# Fitting a nanobody to translation initiation factor IF-1

The target was translation initiation factor IF-1 from the Patescibacteria group, a small protein that helps bacteria begin protein synthesis.

Target sequence: MSDQKQKEDGTIIDALPDTKFKVKLNDGREILAYLAGKMRINYIKVMIGDKVTLELSPDGTKGRIIFRK

Starting nanobody (VHH): QVQLQESGGGLVQAGGSLRLSCAASGGTFSDYSMGWFRQAPGKEREFVAASSRSGGSTYYADSVRGRFTISRDNAKNTVYLEMNSLKPEDTAVYYCAADNNDDDPLIDQDFANFWGQGTQVTVSS

Computed backbone of the complex, before any changes:
Amino acid sequence: MSDQKQKEDGTIIDALPDTKFKVKLNDGREILAYLAGKMRINYIKVMIGDKVTLELSPDGTKGRIIFRK
Amino acid sequence: QVQLQESGGGLVQAGGSLRLSCAASGGTFSDYSMGWFRQAPGKEREFVAASSRSGGSTYYADSVRGRFTISRDNAKNTVYLEMNSLKPEDTAVYYCAADNNDDDPLIDQDFANFWGQGTQVTVSS
């Protein structure tokens, strides 16, 4: 199993309870995501419609938002 | 593949101190943010502390801030957790974790690439 994480671009399409988001990836997948710690500690906020870059978890089931475009 | 091995756990009286170590092998240690999580019986694993790849940024859970100190020695491929003023509620299995994030001091349980086997810390009242 690779120790590298995949990065994908997408658009926030829903804001969910507990500061989670649904992100539609450019390849069409919808994935549950939350802000990476670096974004939270720098008070960076996202909202529906924002374009974001996220890392996928090693099992591919979750995303960590690392950048707001 | 990175392998992580914790050591330094044990039994200590409240108010006491312990130093945990986590030695890494089988990879390039400097590529990873390193951190500590803990799990008490019947509870979910929780974040304790983390250090960026260089050691220049650190972050702590509120429950341990001011009492615990994370540090790393990239020459020895080792990360440390100095635990002072220990309380019974600090009793847990402590796990070391590695995350090759983009030099973010925080690591996330779901994204960590590698985990140690854990070392037991027991704080008696």

The starting design had no position on the target that could be predicted with confidence. Each candidate was made from the best design so far, the incumbent, and compared with it. Residues are numbered sequentially along each chain, not by an antibody scheme. All structures and binding effects here were computed, and none is an experimental finding.

## 1. N113H

With N113H, in the binder's CDR3 loop, predicted affinity was lower. Neither the amide nor the larger imidazole gave a reliable pose, so contacts could not explain the drop. The starting design stayed.

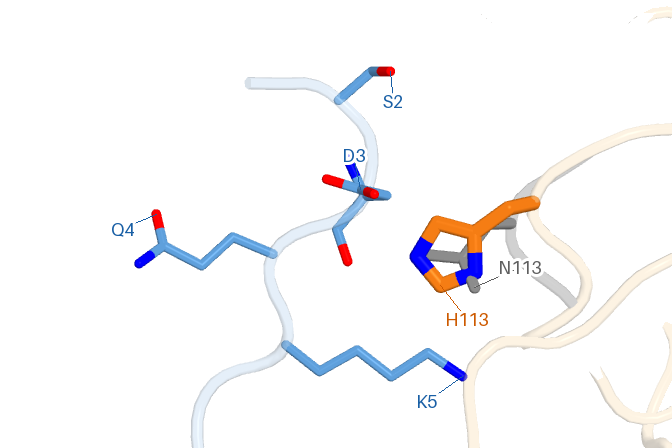
N113H near target Ser2, Asp3, Gln4 and Lys5, with the old side chain gray, the new one orange and target residues blue. Throughout, dashed lines are the polar contacts of just the one model drawn; some don't hold up in repeat predictions, and the text doesn't count them.

## 2. I107L

The CDR3 replacement I107L was expected to make a stronger binder. The nanobody now had a defined pose, with its Leu107 grazing target Gly37 and Arg40. So light a contact explains little, though moving the side chain's branch away from the backbone may have helped the loop settle. This candidate became the incumbent.

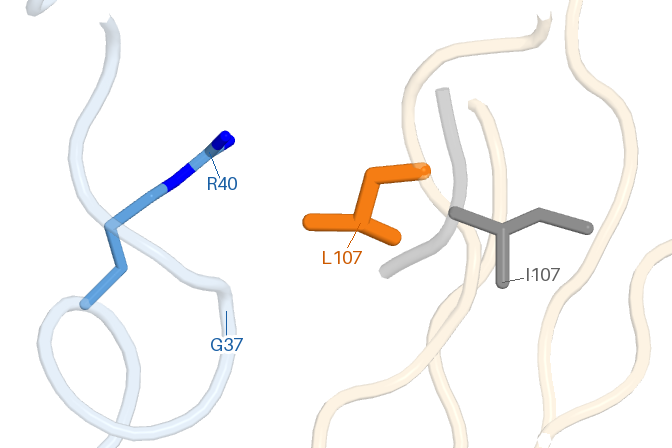
I107L beside target Gly37 and Arg40, with the old binder laid onto the new pose.

## 3. D110N

D110N, also in CDR3, lowered predicted affinity. Binder Asp110 had rested against target Lys62 and formed a salt bridge with it. Asparagine has a similar shape but no charge, and the pose became uncertain, suggesting that the charge mattered. The aspartate was kept.

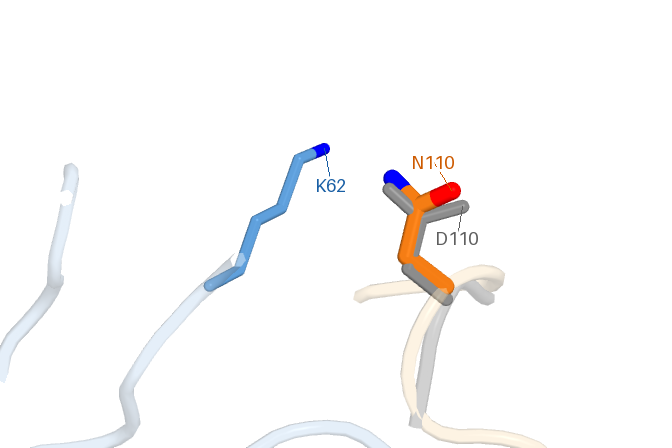
D110N near target Lys62, with the variant laid onto the earlier design's pose.

## 4. D99A + A112H

The CDR3 pair D99A + A112H was expected to be a much weaker binder. Binder Asp99 had formed salt bridges with target Lys5 and Arg64, while binder Ala112 had only brushed target Pro58. The candidate could not be placed reliably and was dropped. Either the missing charge or the bulkier histidine could have been responsible.

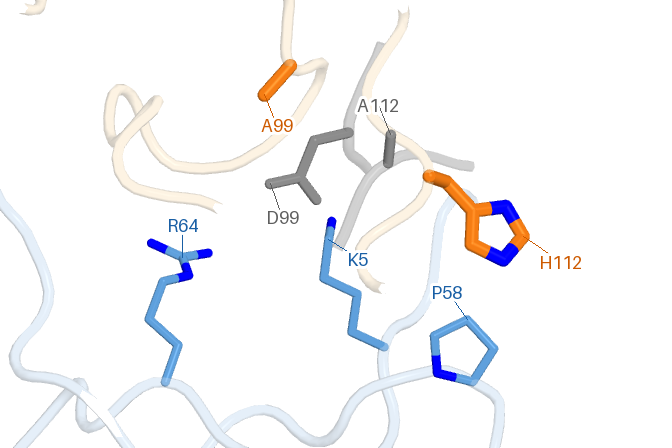
D99A + A112H with target Lys5, Pro58 and Arg64.

## 5. D110L

Predicted affinity fell with D110L. Leucine could in principle lie along the hydrocarbon stem of target Lys62, but it cannot form a salt bridge, and no dependable pose emerged. Polar and nonpolar neutral residues had now both fared worse than binder Asp110, strengthening the case for keeping its charge.

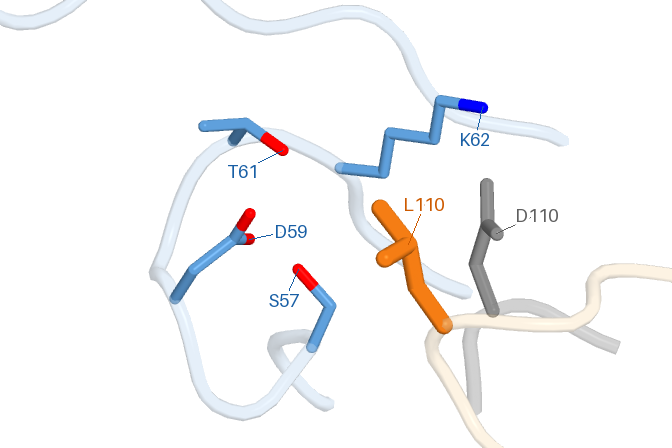
D110L near target Ser57, Asp59, Thr61 and Lys62.

## 6. D104I

D104I, in CDR3, gave a binder expected to be weaker. Binder Asp104 had sat against target Ala36 and hydrogen-bonded to the backbone of Gly37 and Lys38. A carboxylate suits exposed backbone amides at the start of a helix, whereas an isoleucine side chain cannot accept hydrogen bonds. That may be why the pose was lost, and the aspartate stayed.

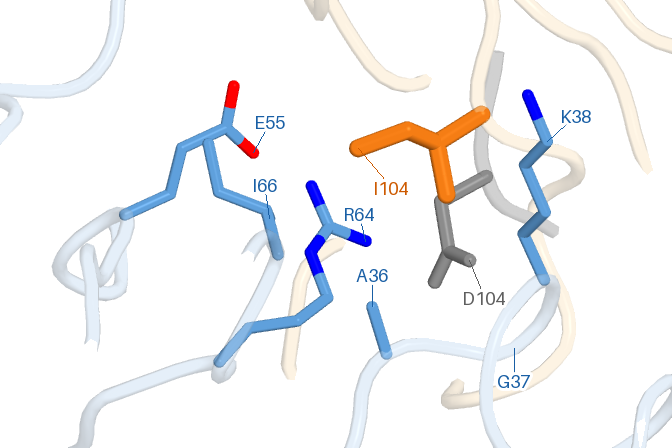
D104I with target Ala36, Gly37, Lys38, Glu55, Arg64 and Ile66.

## 7. D99E + N101A

D99E + N101A, both in CDR3, left predicted affinity essentially unchanged. Binder Glu99 kept the salt bridges to target Lys5 and Arg64 and leaned on Lys5, but approached the like charge of target Glu55. Binder Ala101 gave up the asparagine's faint contact with Glu55 and Arg64.

Elsewhere, binder Asp104 and Asp108 gained salt bridges to target Lys38 and Arg64 respectively, while binder Tyr32 and Asn100 let go of target Asp3. Gains and losses apparently balanced, and the incumbent held.

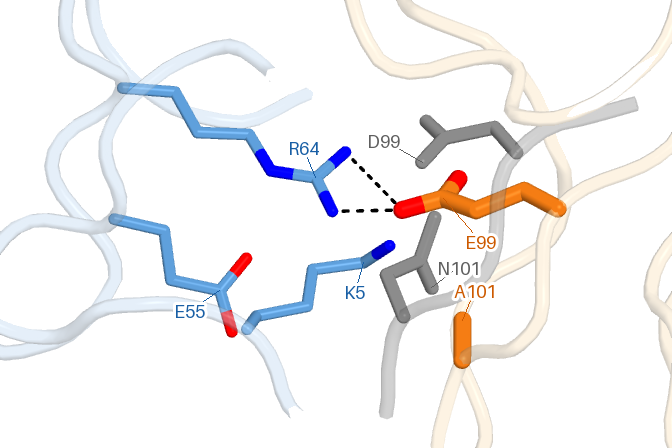
D99E + N101A with target Lys5, Glu55 and Arg64.

## 8. Y59F

The CDR2 replacement Y59F was expected to bind about as well as the incumbent. Binder Tyr59 had touched target Gly37 and Ile41 and hydrogen-bonded to the Gly37 backbone. Phenylalanine retained only the Ile41 contact, while binder Asp102 gained a backbone hydrogen bond to target Glu55. The hydroxyl seemed dispensable, but the change was not adopted.

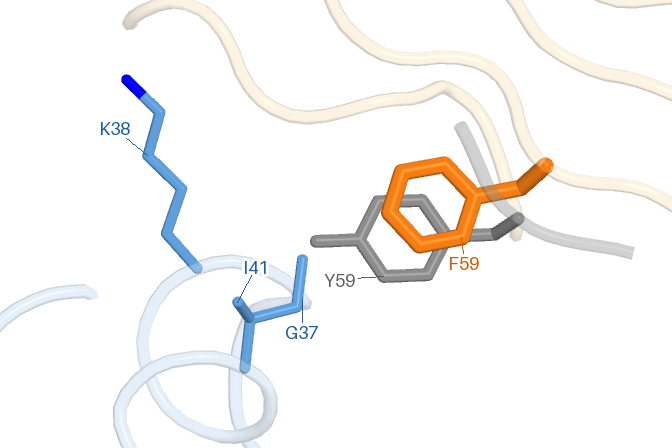
Y59F beside target Gly37, Lys38 and Ile41.

## 9. D102N + F111E

For the CDR3 pair D102N + F111E, predicted affinity was lower. Binder Asp102 had only skimmed target Glu55, but binder Phe111 had nestled among target Lys5, Tyr34, Leu56, Ser57, Lys62, Gly63 and Arg64. The candidate had no trustworthy pose and was set aside. Putting a charge where the ring had been enclosed is the likelier cause, although neither replacement was tested alone.

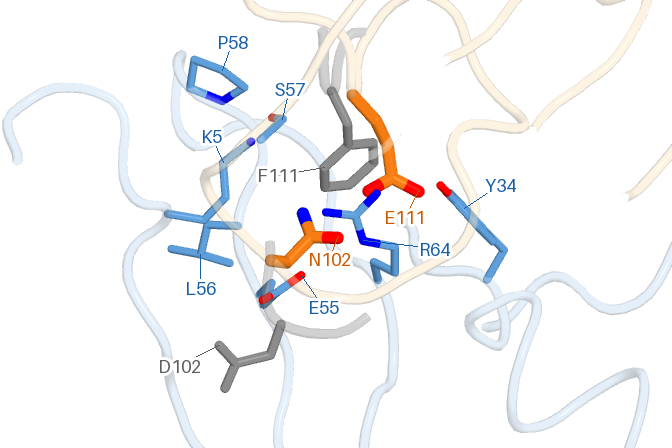
D102N + F111E near target Lys5, Tyr34, Glu55, Leu56, Ser57, Pro58 and Arg64, with the variant laid onto the earlier design's pose.

## 10. D108Y

D108Y, in CDR3, raised predicted affinity. Binder Asp108 had simply lain against target Tyr34. Tyrosine kept that contact and added hydrogen bonds to target Arg40 and the backbone of Leu35, and binder Tyr59 also gained one to Arg40. A ring with a polar tip plausibly suited an aromatic neighbor bordered by polar groups. This became the incumbent.

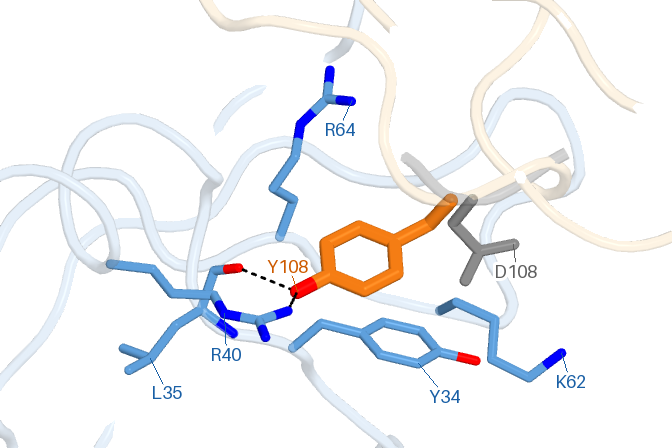
D108Y with target Tyr34, Leu35, Arg40, Lys62 and Arg64.

## 11. D102P + P105D

Predicted affinity dropped sharply with D102P + P105D in CDR3. In the incumbent, binder Asp102 formed a salt bridge with target Lys7 and backbone hydrogen bonds with Lys38 and Glu55. Binder Pro105 lightly met target Gly37, Lys38 and Ile41.

The candidate lost its defined pose and was discarded. Proline lacks both a charge and a backbone NH, and relocating it may have reshaped the loop. An aspartate beside target Ile41 may also have been costly.

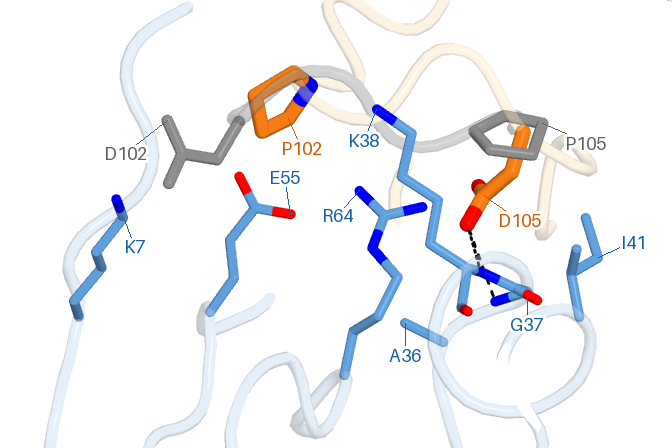
D102P + P105D with target Lys7, Ala36, Gly37, Lys38, Ile41, Glu55 and Arg64.

## 12. L107H

L107H was expected to yield a weaker binder. Binder Leu107 had by now settled against target Gly37, but histidine contacted target Tyr34 instead. Binder Asp104 moved from target Gly37 and the Lys38 backbone toward Tyr34 and Arg64, and binder Asp102 switched its salt bridge from target Lys7 to Lys38. Leucine seemed to hold the loop better against the helix, and it remained.

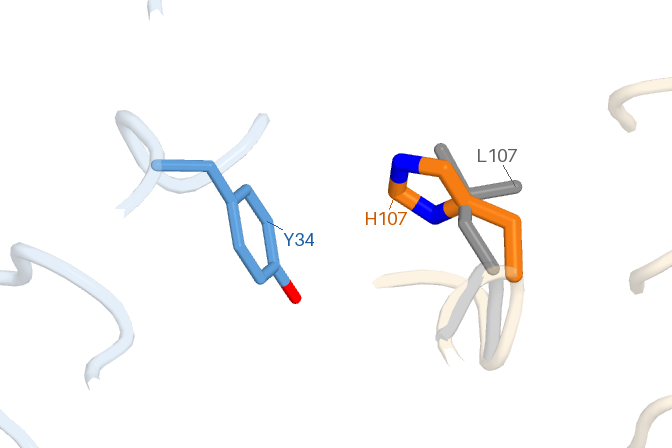
L107H beside target Tyr34, with the old binder laid onto the new pose.

## 13. D99N + N113H

With D99N + N113H, predicted affinity declined. Binder Asp99 had paired with target Lys5 and Arg64, and binder Asn113 had hydrogen-bonded to Lys5 and the backbone of target Asp3. Neither new residue held a steady contact, and the nanobody shifted.

New salt bridges, from binder Arg65 to target Asp18 and from binder Asp102 to target Arg64, evidently did not compensate. Either replacement could have contributed, and neither was kept.

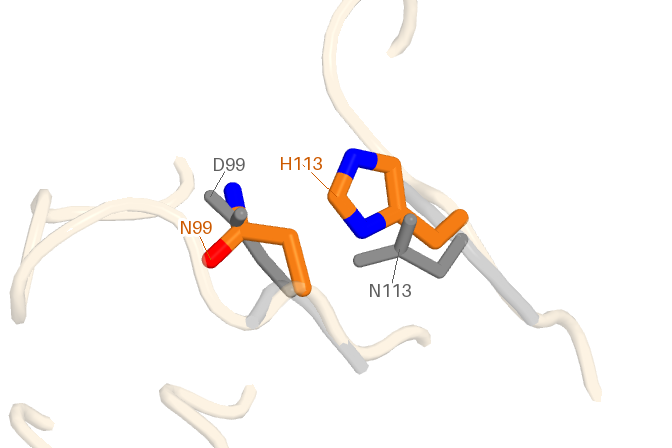
D99N + N113H, with the old binder laid onto the new pose and no target residue close enough to draw.

## 14. Y59F + P105L

Y59F + P105L was expected to be a stronger binder. Binder Phe59 stayed against target Ile41 but lost the tyrosine's hydrogen bond to Arg40. Binder Leu105 pressed against target Gly37 and Ile41, which proline had only grazed, and binder Leu107 gained contact with Arg40.

Fuller nonpolar coverage of the helix probably helped. The earlier neutral result for Y59F points toward the leucine, but it came from a different incumbent. Both replacements were carried forward.

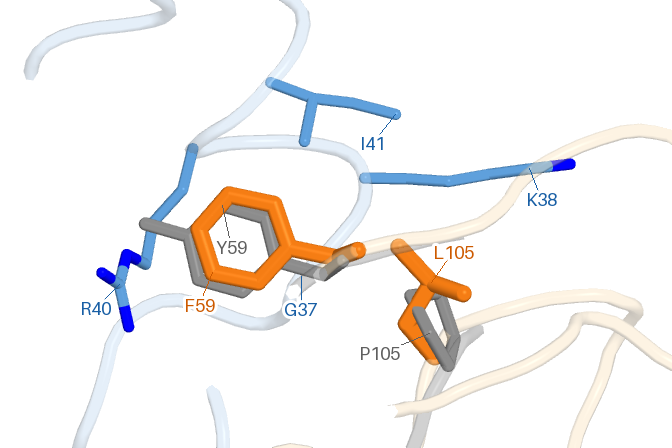
Y59F + P105L with target Gly37, Lys38, Arg40 and Ile41.

## 15. N101V

N101V made predicted affinity much lower. Binder Asn101 had made only glancing contact with target Glu55 and Arg64, yet with valine the pose could no longer be established. The contacts did not account for so large a loss, and the incumbent stood.

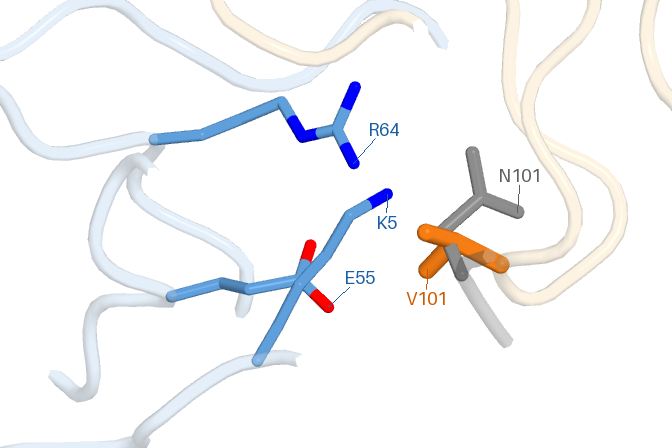
N101V near target Lys5, Glu55 and Arg64.

## 16. D99E + N101V

For D99E + N101V, predicted affinity was higher. Binder Glu99 preserved the salt bridges to target Lys5 and Arg64, and both it and binder Val101 lay against Lys5. Binder Asp104 gained a salt bridge to Arg64, despite nearing target Glu55, and binder Tyr108 closed onto target Leu35. Contacts from binder Tyr32 and Asn100 to target Asp3 were lost.

Valine alone had been strongly unfavorable, and glutamate with alanine had been neutral, so the benefit appeared to depend on the pairing. Perhaps the longer acid let valine fit beside the lysine. This candidate became the incumbent.

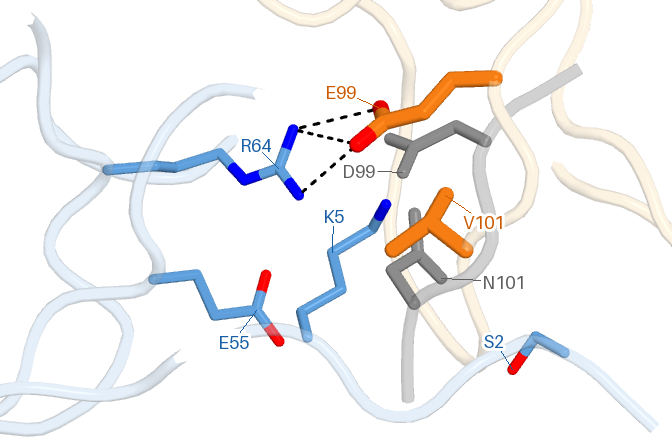
D99E + N101V with target Ser2, Lys5, Glu55 and Arg64.

## The final design and what the target wants

The best design carried Y59F + D99E + N101V + P105L + I107L + D108Y. It had a confidently modelled interface and was expected to be a far stronger binder than the start.

Final sequence: QVQLQESGGGLVQAGGSLRLSCAASGGTFSDYSMGWFRQAPGKEREFVAASSRSGGSTFYADSVRGRFTISRDNAKNTVYLEMNSLKPEDTAVYYCAAENVDDDLLLYQDFANFWGQGTQVTVSS

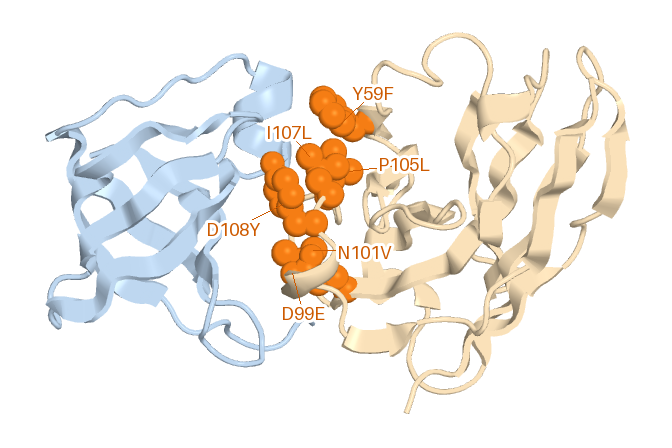
The final complex, with the target pale blue, the binder pale orange and side chains that differ from the start as orange spheres.

The predictions favored an interface carried mainly by CDR3, with acids at three binder positions. Glu99 paired with target Lys5 and Arg64, Asp104 with Arg64 and the Gly37 and Lys38 backbone, and Asp110 with Lys62. Every candidate that removed one of these charges had lower predicted affinity, although position 99 was only neutralized alongside other changes.

On the target helix bearing Gly37, Arg40 and Ile41, the predictions favored nonpolar cover from binder Phe59, Leu105 and Leu107, though tyrosine also served at 59. Around target Tyr34 they favored aromatic rings: binder Tyr108, which also made hydrogen bonds, and binder Phe111, which reached target Leu56 and Gly63.

They argued against histidine at binder positions 107 and 113 and, less certainly, against acids at 105 and 111 or proline at 102. Valine at 101 was favored only alongside Glu99, so neighboring loop positions are best judged together.